# Redesigning a nanobody against a Listeria DUF1433 protein

The target was a DUF1433 domain-containing protein from Listeria booriae.

Target sequence: MHNKNVEEEAYWDKQKERITLFLKYNYEGVDKITFEDTYKLPTGTVGIDGYVNDDKELDFSADIDSGMNFEAGGSTSAKLADMSKKEYRVKKKTVSDILKENNSINN

Starting nanobody, numbered sequentially along the chain: QVQLQESGGGLVQPGGSLRLSCSASGSLTIILLGGWYRQALGKQRELVANIVSDDNTIYIDSVKGRFTISRDNAKNMVYLQMNSLKPEDTAVYFCNAGVLLSPKGTEVELYWGQGTQVTVSS

Every structure and binding outcome here came from computer prediction, and nothing was measured.

## CDR2 and CDR3 at the helices and strand

Round 1 paired T57D/G105T. The backbone of the binder's Thr57, in CDR2, had hydrogen-bonded to target Asn102, and that of Gly105, in CDR3, to target Lys16. Predicted binding was reduced, and the starting design remained the incumbent. The variant found no reliable placement, so the cause was unclear, though threonine may have restricted a bend that glycine allowed.

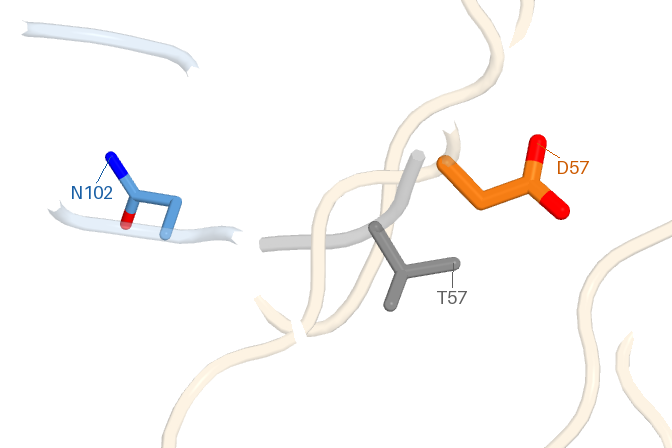
T57D near target Asn102, with the old side chain gray, the new one orange and target residues blue. Each close-up shows one of several predicted models, with close polar atoms joined by dashes; some don't hold up in repeat predictions, and the text doesn't count them.

In round 2 came I58A/T106N. CDR2's Ile58 had packed against target Tyr25 and Ile98, while CDR3's Thr106 paired backbone to backbone with target Phe35. The pair was predicted to be helpful and became the incumbent. Ala58 only grazed target Leu99, and Asn106 kept the pairing while adding a side-chain hydrogen bond to the Phe35 backbone. That bond, or extra room for CDR2 to settle, could have explained the gain.

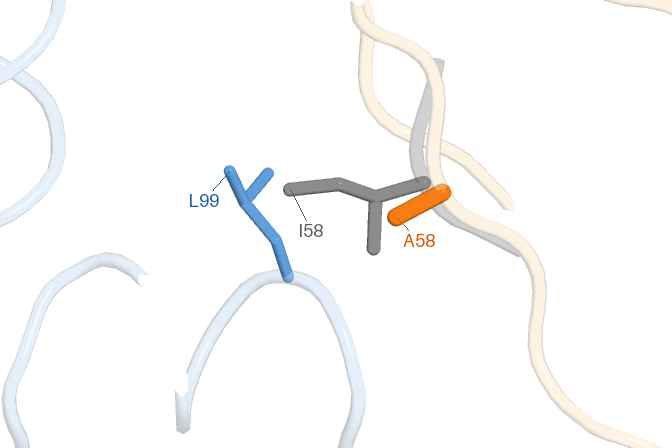
I58A beside target Leu99, with the old binder overlaid on the new pose.

Round 3 tried L33I/V108A. Leu33 of CDR1 had rested on the target's helical Thr20 and Leu21, and Val108 of CDR3 had bonded through its backbone to target Ile33. These replacements reduced predicted binding and left the pose uncertain. Alanine favors an extended strand less than valine does, which may have loosened the pairing, but the reshaped side chain at 33 could also have mattered.

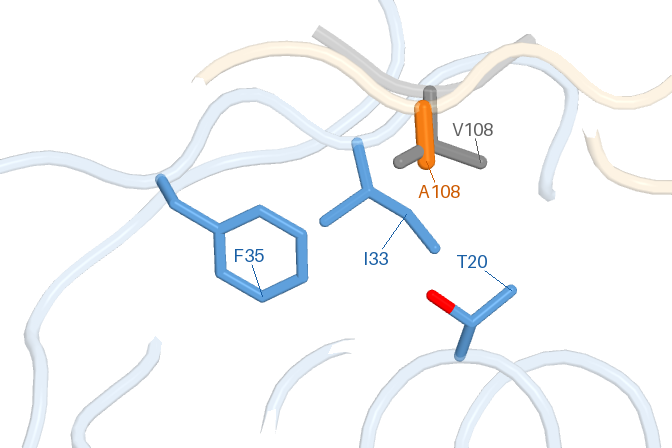
V108A with target Thr20, Ile33 and Phe35.

V52A/E107D shortened two side chains in round 4. Val52 of CDR2 had lain against target Leu21. Glu107 of CDR3 had packed on target Lys32 and Thr34 and formed a salt bridge with the lysine. The change was predicted to be harmful. Asp107 kept those contacts and added a hydrogen bond to Thr34, and the binder's Ser53 and Asn106 gained bonds to target Glu17 and Lys16, respectively. Ala52, however, merely brushed Glu17, so lost hydrophobic packing plausibly outweighed the new bonds.

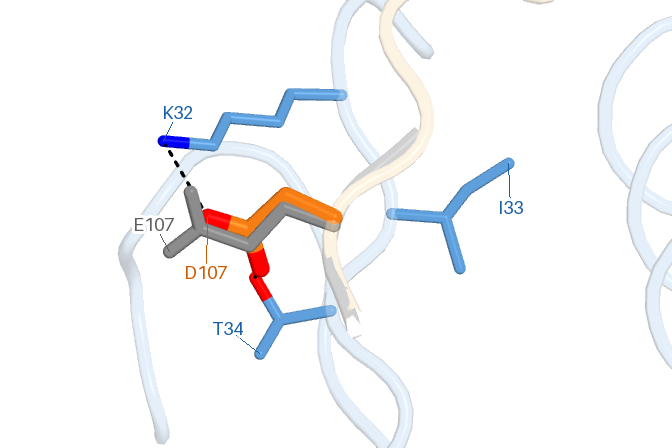
E107D with target Lys32, Ile33 and Thr34.

Round 5 made two CDR3 replacements, V108E/L110V. Val108 had paired with target Ile33, while Leu110 paired with target Asp31 and packed against it, Lys24 and Val30. Predicted binding was sharply reduced, and no dependable complex emerged. A charge at 108 and a shorter side chain at 110 may both have fitted poorly between the target's strand and helix.

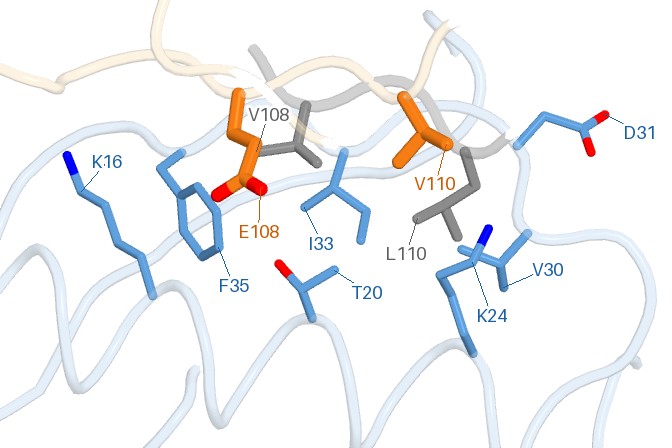
V108E/L110V among target Lys16, Thr20, Lys24, Val30, Asp31, Ile33 and Phe35.

For round 6, V52R/A58K put positive charges into CDR2, where Val52 had contacted target Leu21 and Ala58 had lightly touched target Leu99. This was predicted to be very harmful. The model could not place the binder with confidence, perhaps because long, charged side chains did not suit these hydrophobic spots.

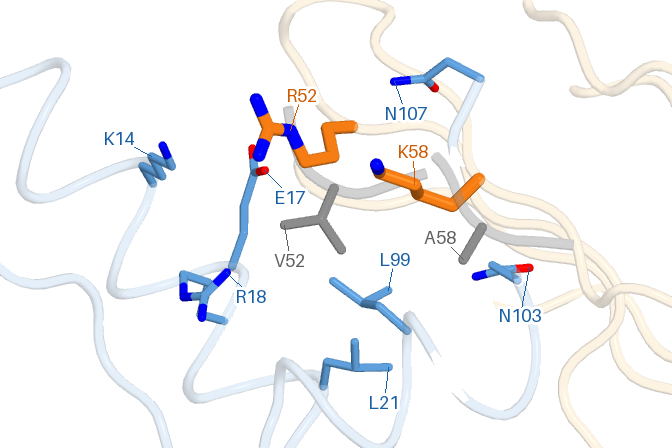
V52R/A58K with nearby target residues, including Glu17, Arg18, Leu21 and Leu99.

Round 7 stayed in CDR2 with S53R/A58H. Ser53 had made a backbone hydrogen bond to target Glu17, and Ala58 had sat at the edge of target Leu99. Predicted binding was greatly reduced, with no trustworthy pose. Arginine might have complemented Glu17 in charge, but both new side chains were much larger and may have crowded the loop.

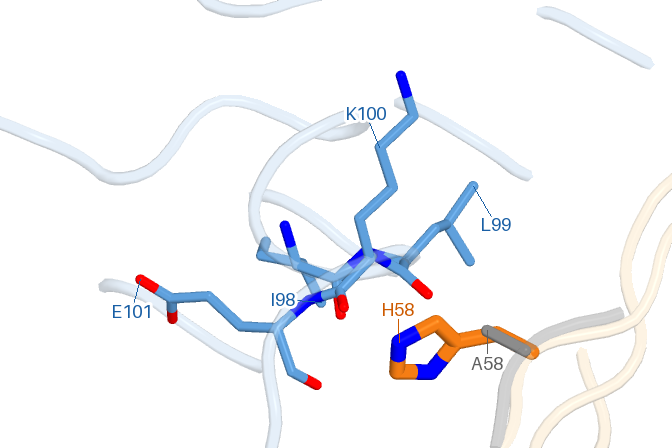
A58H near target Ile98, Leu99, Lys100 and Glu101, with the variant overlaid on the earlier pose.

Two methionines entered CDR3 in round 8, as N106M/E107M. Asn106 had bonded to the backbone of target Phe35 through both its main chain and side chain, and Glu107 had held the salt bridge to target Lys32. The pair was predicted to be harmful. Met106 preserved the main-chain bond and packed on target Glu36, while Met107 still touched Lys32 but no longer Thr34. Trading polar interactions for nonpolar contact probably suited this charged stretch poorly.

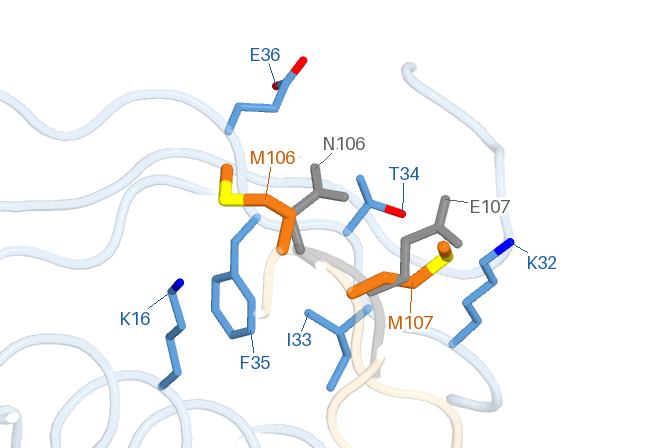
N106M/E107M along target Lys32 to Glu36, with Lys16 also drawn.

Round 9 combined S53D/V108N, at binder residues whose backbones had bonded to target Glu17 and Ile33, respectively. Predicted binding was heavily reduced, and the placement became unreliable. Asp53 may have repelled Glu17, while asparagine, like alanine and glutamate before it, lacked valine's branched, strand-favoring shape.

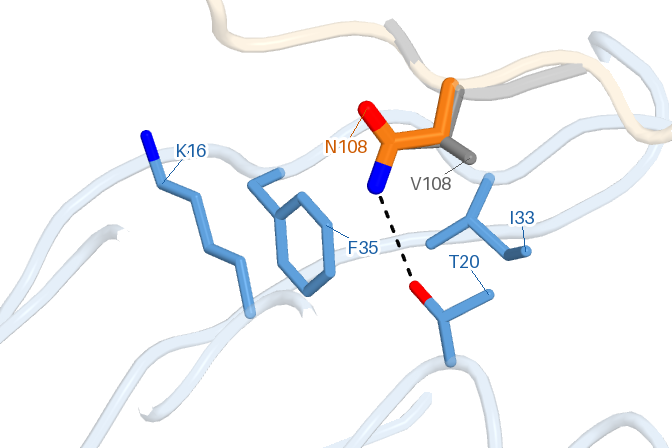
V108N with target Lys16, Thr20, Ile33 and Phe35.

## Around the target's Glu17, Leu21 and Lys24

In round 10, the replacements were N50R/L110K. CDR2's Asn50 had only skimmed target Leu21, whereas Leu110 had nestled against target Lys24, Val30 and Asp31. They were predicted to be strongly harmful. There was no convincing pose to inspect, but added positive charge near Lys24 was a reasonable suspect.

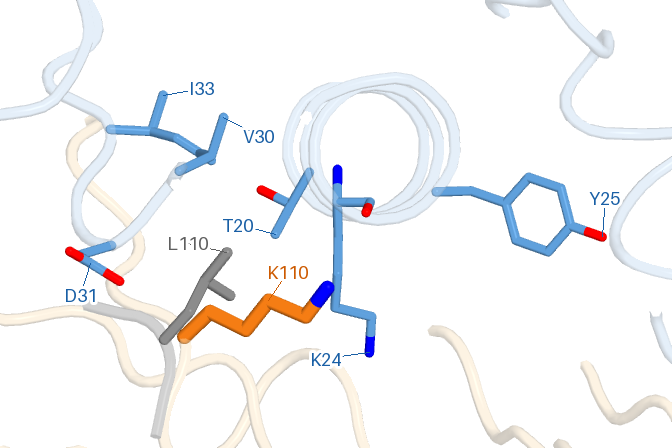
L110K near target Lys24, Val30, Asp31 and their neighbors, with the variant overlaid on the earlier pose.

Round 11 used V52K/L110D, replacing the binder's valine against target Leu21 and its leucine beside target Lys24, Val30 and Asp31. Predicted binding was reduced by a wide margin, and the pose was unresolved. Variants with either charge or a shorter valine at 110 had now lost, suggesting a need for leucine's reach and hydrophobicity, although each had carried a second replacement.

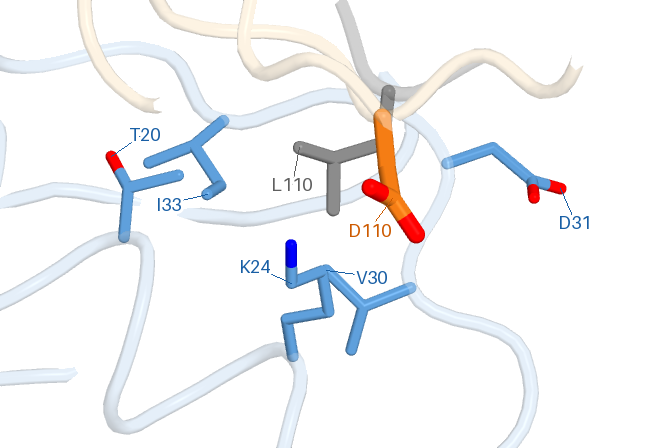
L110D near target Thr20, Lys24, Val30, Asp31 and Ile33, with the variant overlaid on the earlier pose.

L32Q/Y59F followed in round 12. CDR1's Leu32 had packed on target Glu17, and CDR2's Tyr59 had made no consistent target contact. Predicted binding was improved, making this the incumbent. Gln32 hydrogen-bonded to the Glu17 backbone and to target Lys24, while Phe59 still had no stable partner. The binder's Asn50 also bonded to Lys24, Ser53 added a bond to Glu17, and Val108 packed on target Ile33, although Leu33 left target Thr20 and Leu21. Better polar partners along this helix may have helped, but the two replacements could not be separated.

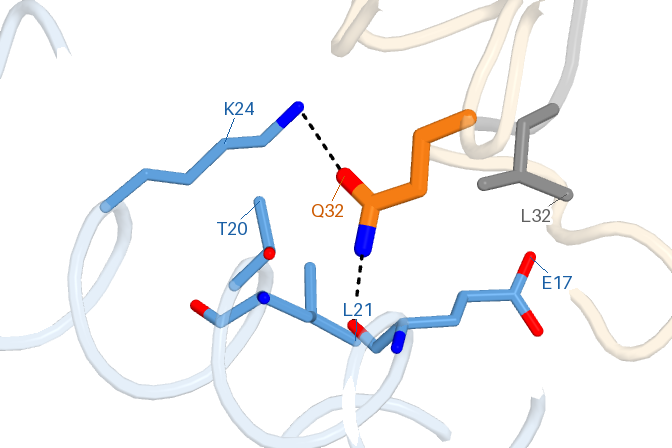
L32Q with target Glu17, Thr20, Leu21 and Lys24, with the old binder overlaid on the new pose.

Round 13 introduced A58V/N106T. The binder's Ala58 had been in faint contact with target Ile98 and Leu99, and Asn106 had paired with the backbone of target Phe35. The combination was predicted to be harmful. Val58 packed on target Tyr25, Ile98 and Asn102, and Thr106 kept the pairing, but Val108 lost its packing on target Ile33. This nearly reversed round 2 and again hinted that more bulk at 58 was no advantage, though the return of threonine could equally have been responsible.

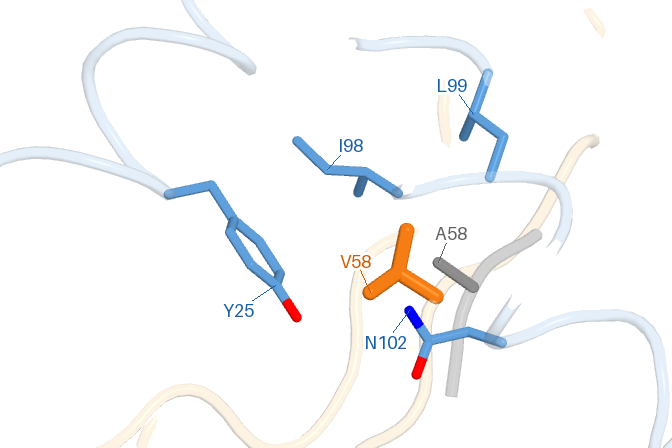
A58V with target Tyr25, Ile98, Leu99 and Asn102.

Two glycines were replaced in round 14, through G35L/G105Q. CDR1's Gly35 had just reached target Lys24, and the backbone of CDR3's Gly105 had bonded to target Lys16. Predicted binding was markedly reduced, and the binder shifted. Gln105 kept its bond and Leu35 packed on Lys24. The binder's Tyr37 gained a bond to that lysine, but Gln32 and Asn50 lost theirs. Leu33 returned to target Thr20 and Leu21, while Val108 lost its packing on target Ile33. The leucine may have crowded the space that held Lys24.

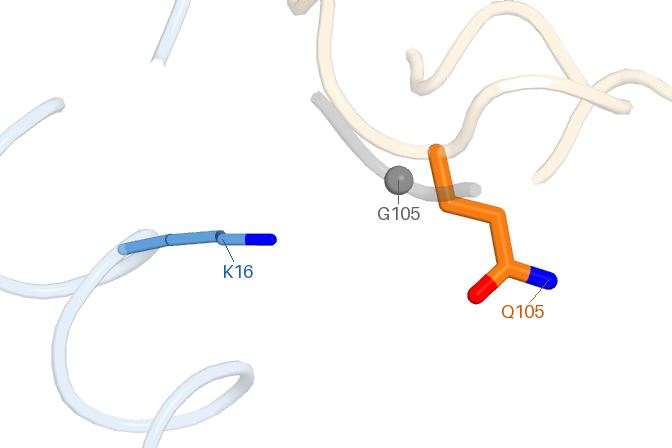
G105Q beside target Lys16.

Round 15 tested V52E/E107P. The binder's Val52 had by then been packing on target Leu99, and Glu107 had retained its salt bridge to target Lys32. This pair was predicted to be highly harmful. In a shifted pose, Glu52 pressed against the like-charged target Glu17, and Pro107 only grazed target Thr34. The binder's Lys64 gained a salt bridge to target Glu101, but Gln32, Asn56 and Gly105 lost contacts. Charge repulsion and a rigid proline in the paired strand were both plausible causes.

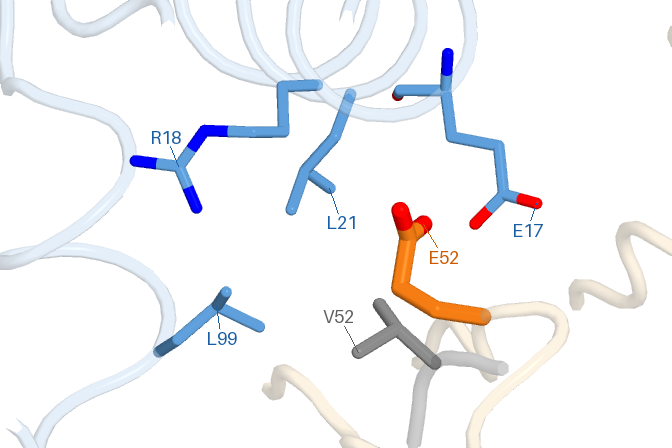
V52E among target Glu17, Arg18, Leu21 and Leu99.

## The CDR loops across both helices

Round 16 installed two tyrosines, F59Y/N106Y. The binder's Phe59 had lacked a lasting target contact, and Asn106 had paired with target Phe35. Predicted binding was substantially reduced. Tyr59 likewise had no steady partner, and Tyr106 kept the pairing. Elsewhere, binder Leu33 regained target Thr20, but Gln32 lost target Lys24 and Leu110 lost target Val30. These modest changes did not readily explain so large a drop.

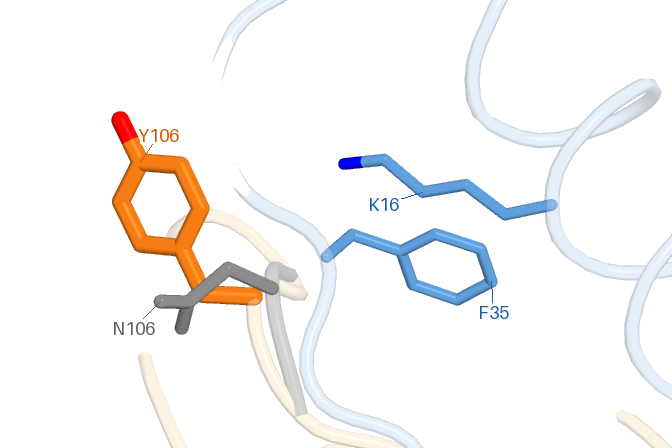
N106Y with target Lys16 and Phe35.

In round 17, S53F/N96F exchanged polar residues for aromatic ones. CDR2's Ser53 had bonded to target Glu17 through its backbone and side chain, and CDR3's Asn96 to target Lys24. The replacements were predicted to be very harmful, and no credible pose remained. Phenylalanine could supply neither side-chain hydrogen bond, and its bulk probably made matters worse.

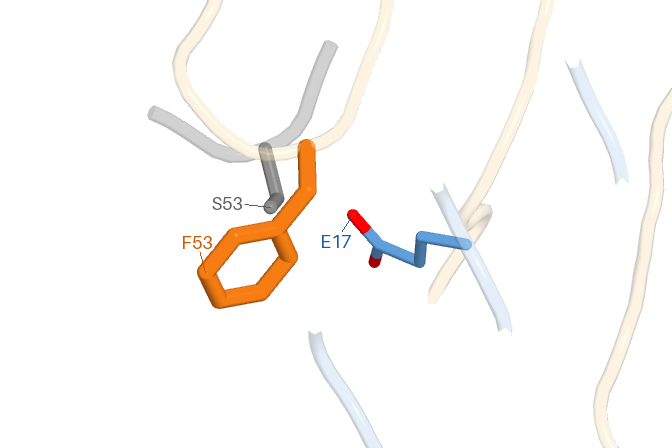
S53F next to target Glu17.

Round 18 brought N56R/G98N. CDR2's Asn56 had packed on target Leu99, while CDR3's Gly98 had made no regular contact. Predicted binding was greatly improved, and the variant became the incumbent. Arg56 lay against target Leu99 and Asn103, despite approaching the like-charged Arg18, and Asn98 hydrogen-bonded to target Lys24. The binder's Leu47 gained packing on Lys24, and Phe59 and Ile60 engaged target Tyr25. Meanwhile, Gln32 lost its bond to Lys24, Gly105 its bond to target Lys16, and Glu107 its packing on target Thr34. A new partner for Lys24 and broader helix contact likely contributed, though neither replacement was tested alone.

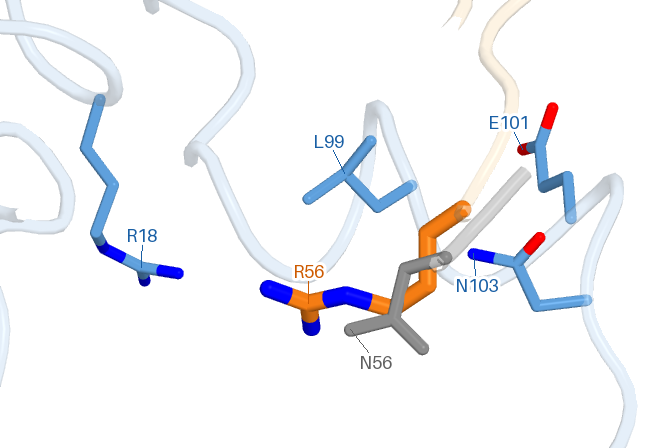
N56R with target Arg18, Leu99, Glu101 and Asn103.

## The whole interface

The round 18 design was the best overall. It carried L32Q/N56R/I58A/Y59F/G98N/T106N, and its predicted binding was greatly improved over the start, with a confidently modelled interface.

Final sequence: QVQLQESGGGLVQPGGSLRLSCSASGSLTIIQLGGWYRQALGKQRELVANIVSDDRTAFIDSVKGRFTISRDNAKNMVYLQMNSLKPEDTAVYFCNANVLLSPKGNEVELYWGQGTQVTVSS

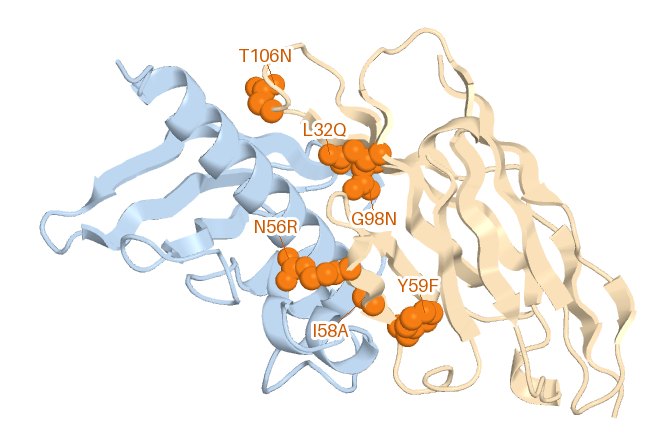
The final complex, with the target pale blue, the binder pale orange and side chains that differ from the start as orange spheres.

Because every round changed two residues, the lessons for single positions remained inferences. The predictions favored neutral hydrogen-bond partners around target Lys24, supplied by the binder's Asn50, Asn96 and Asn98, with Tyr37, Leu47 and Leu110 packing against the same lysine. They also favored CDR3 pairing with the target's strand, through 106 with Phe35, 108 with Ile33 and 110 with Asp31. Asparagine fared best at 106, glutamate at 107 beside target Lys32, and hydrophobic valine and leucine at 108 and 110.

In CDR2, the preferred pattern was a compact hydrophobic valine at 52 against target Leu99, a small polar serine at 53 for target Glu17, a long arginine at 56, and a small alanine at 58 against target Ile98. Binder Phe59 and Ile60 covered target Tyr25, while the framework's Asp61 and Lys64 formed salt bridges with target Lys93 and Glu101, respectively.

The predictions argued against charges at binder positions 52, 108 and 110, bulk at 35, 53 and 58, proline at 107, and giving up glycine at 105 or the polar side chain at 96. They rewarded a good fit across the strand and both helices, and extra contacts at one spot often came with a poorer result overall.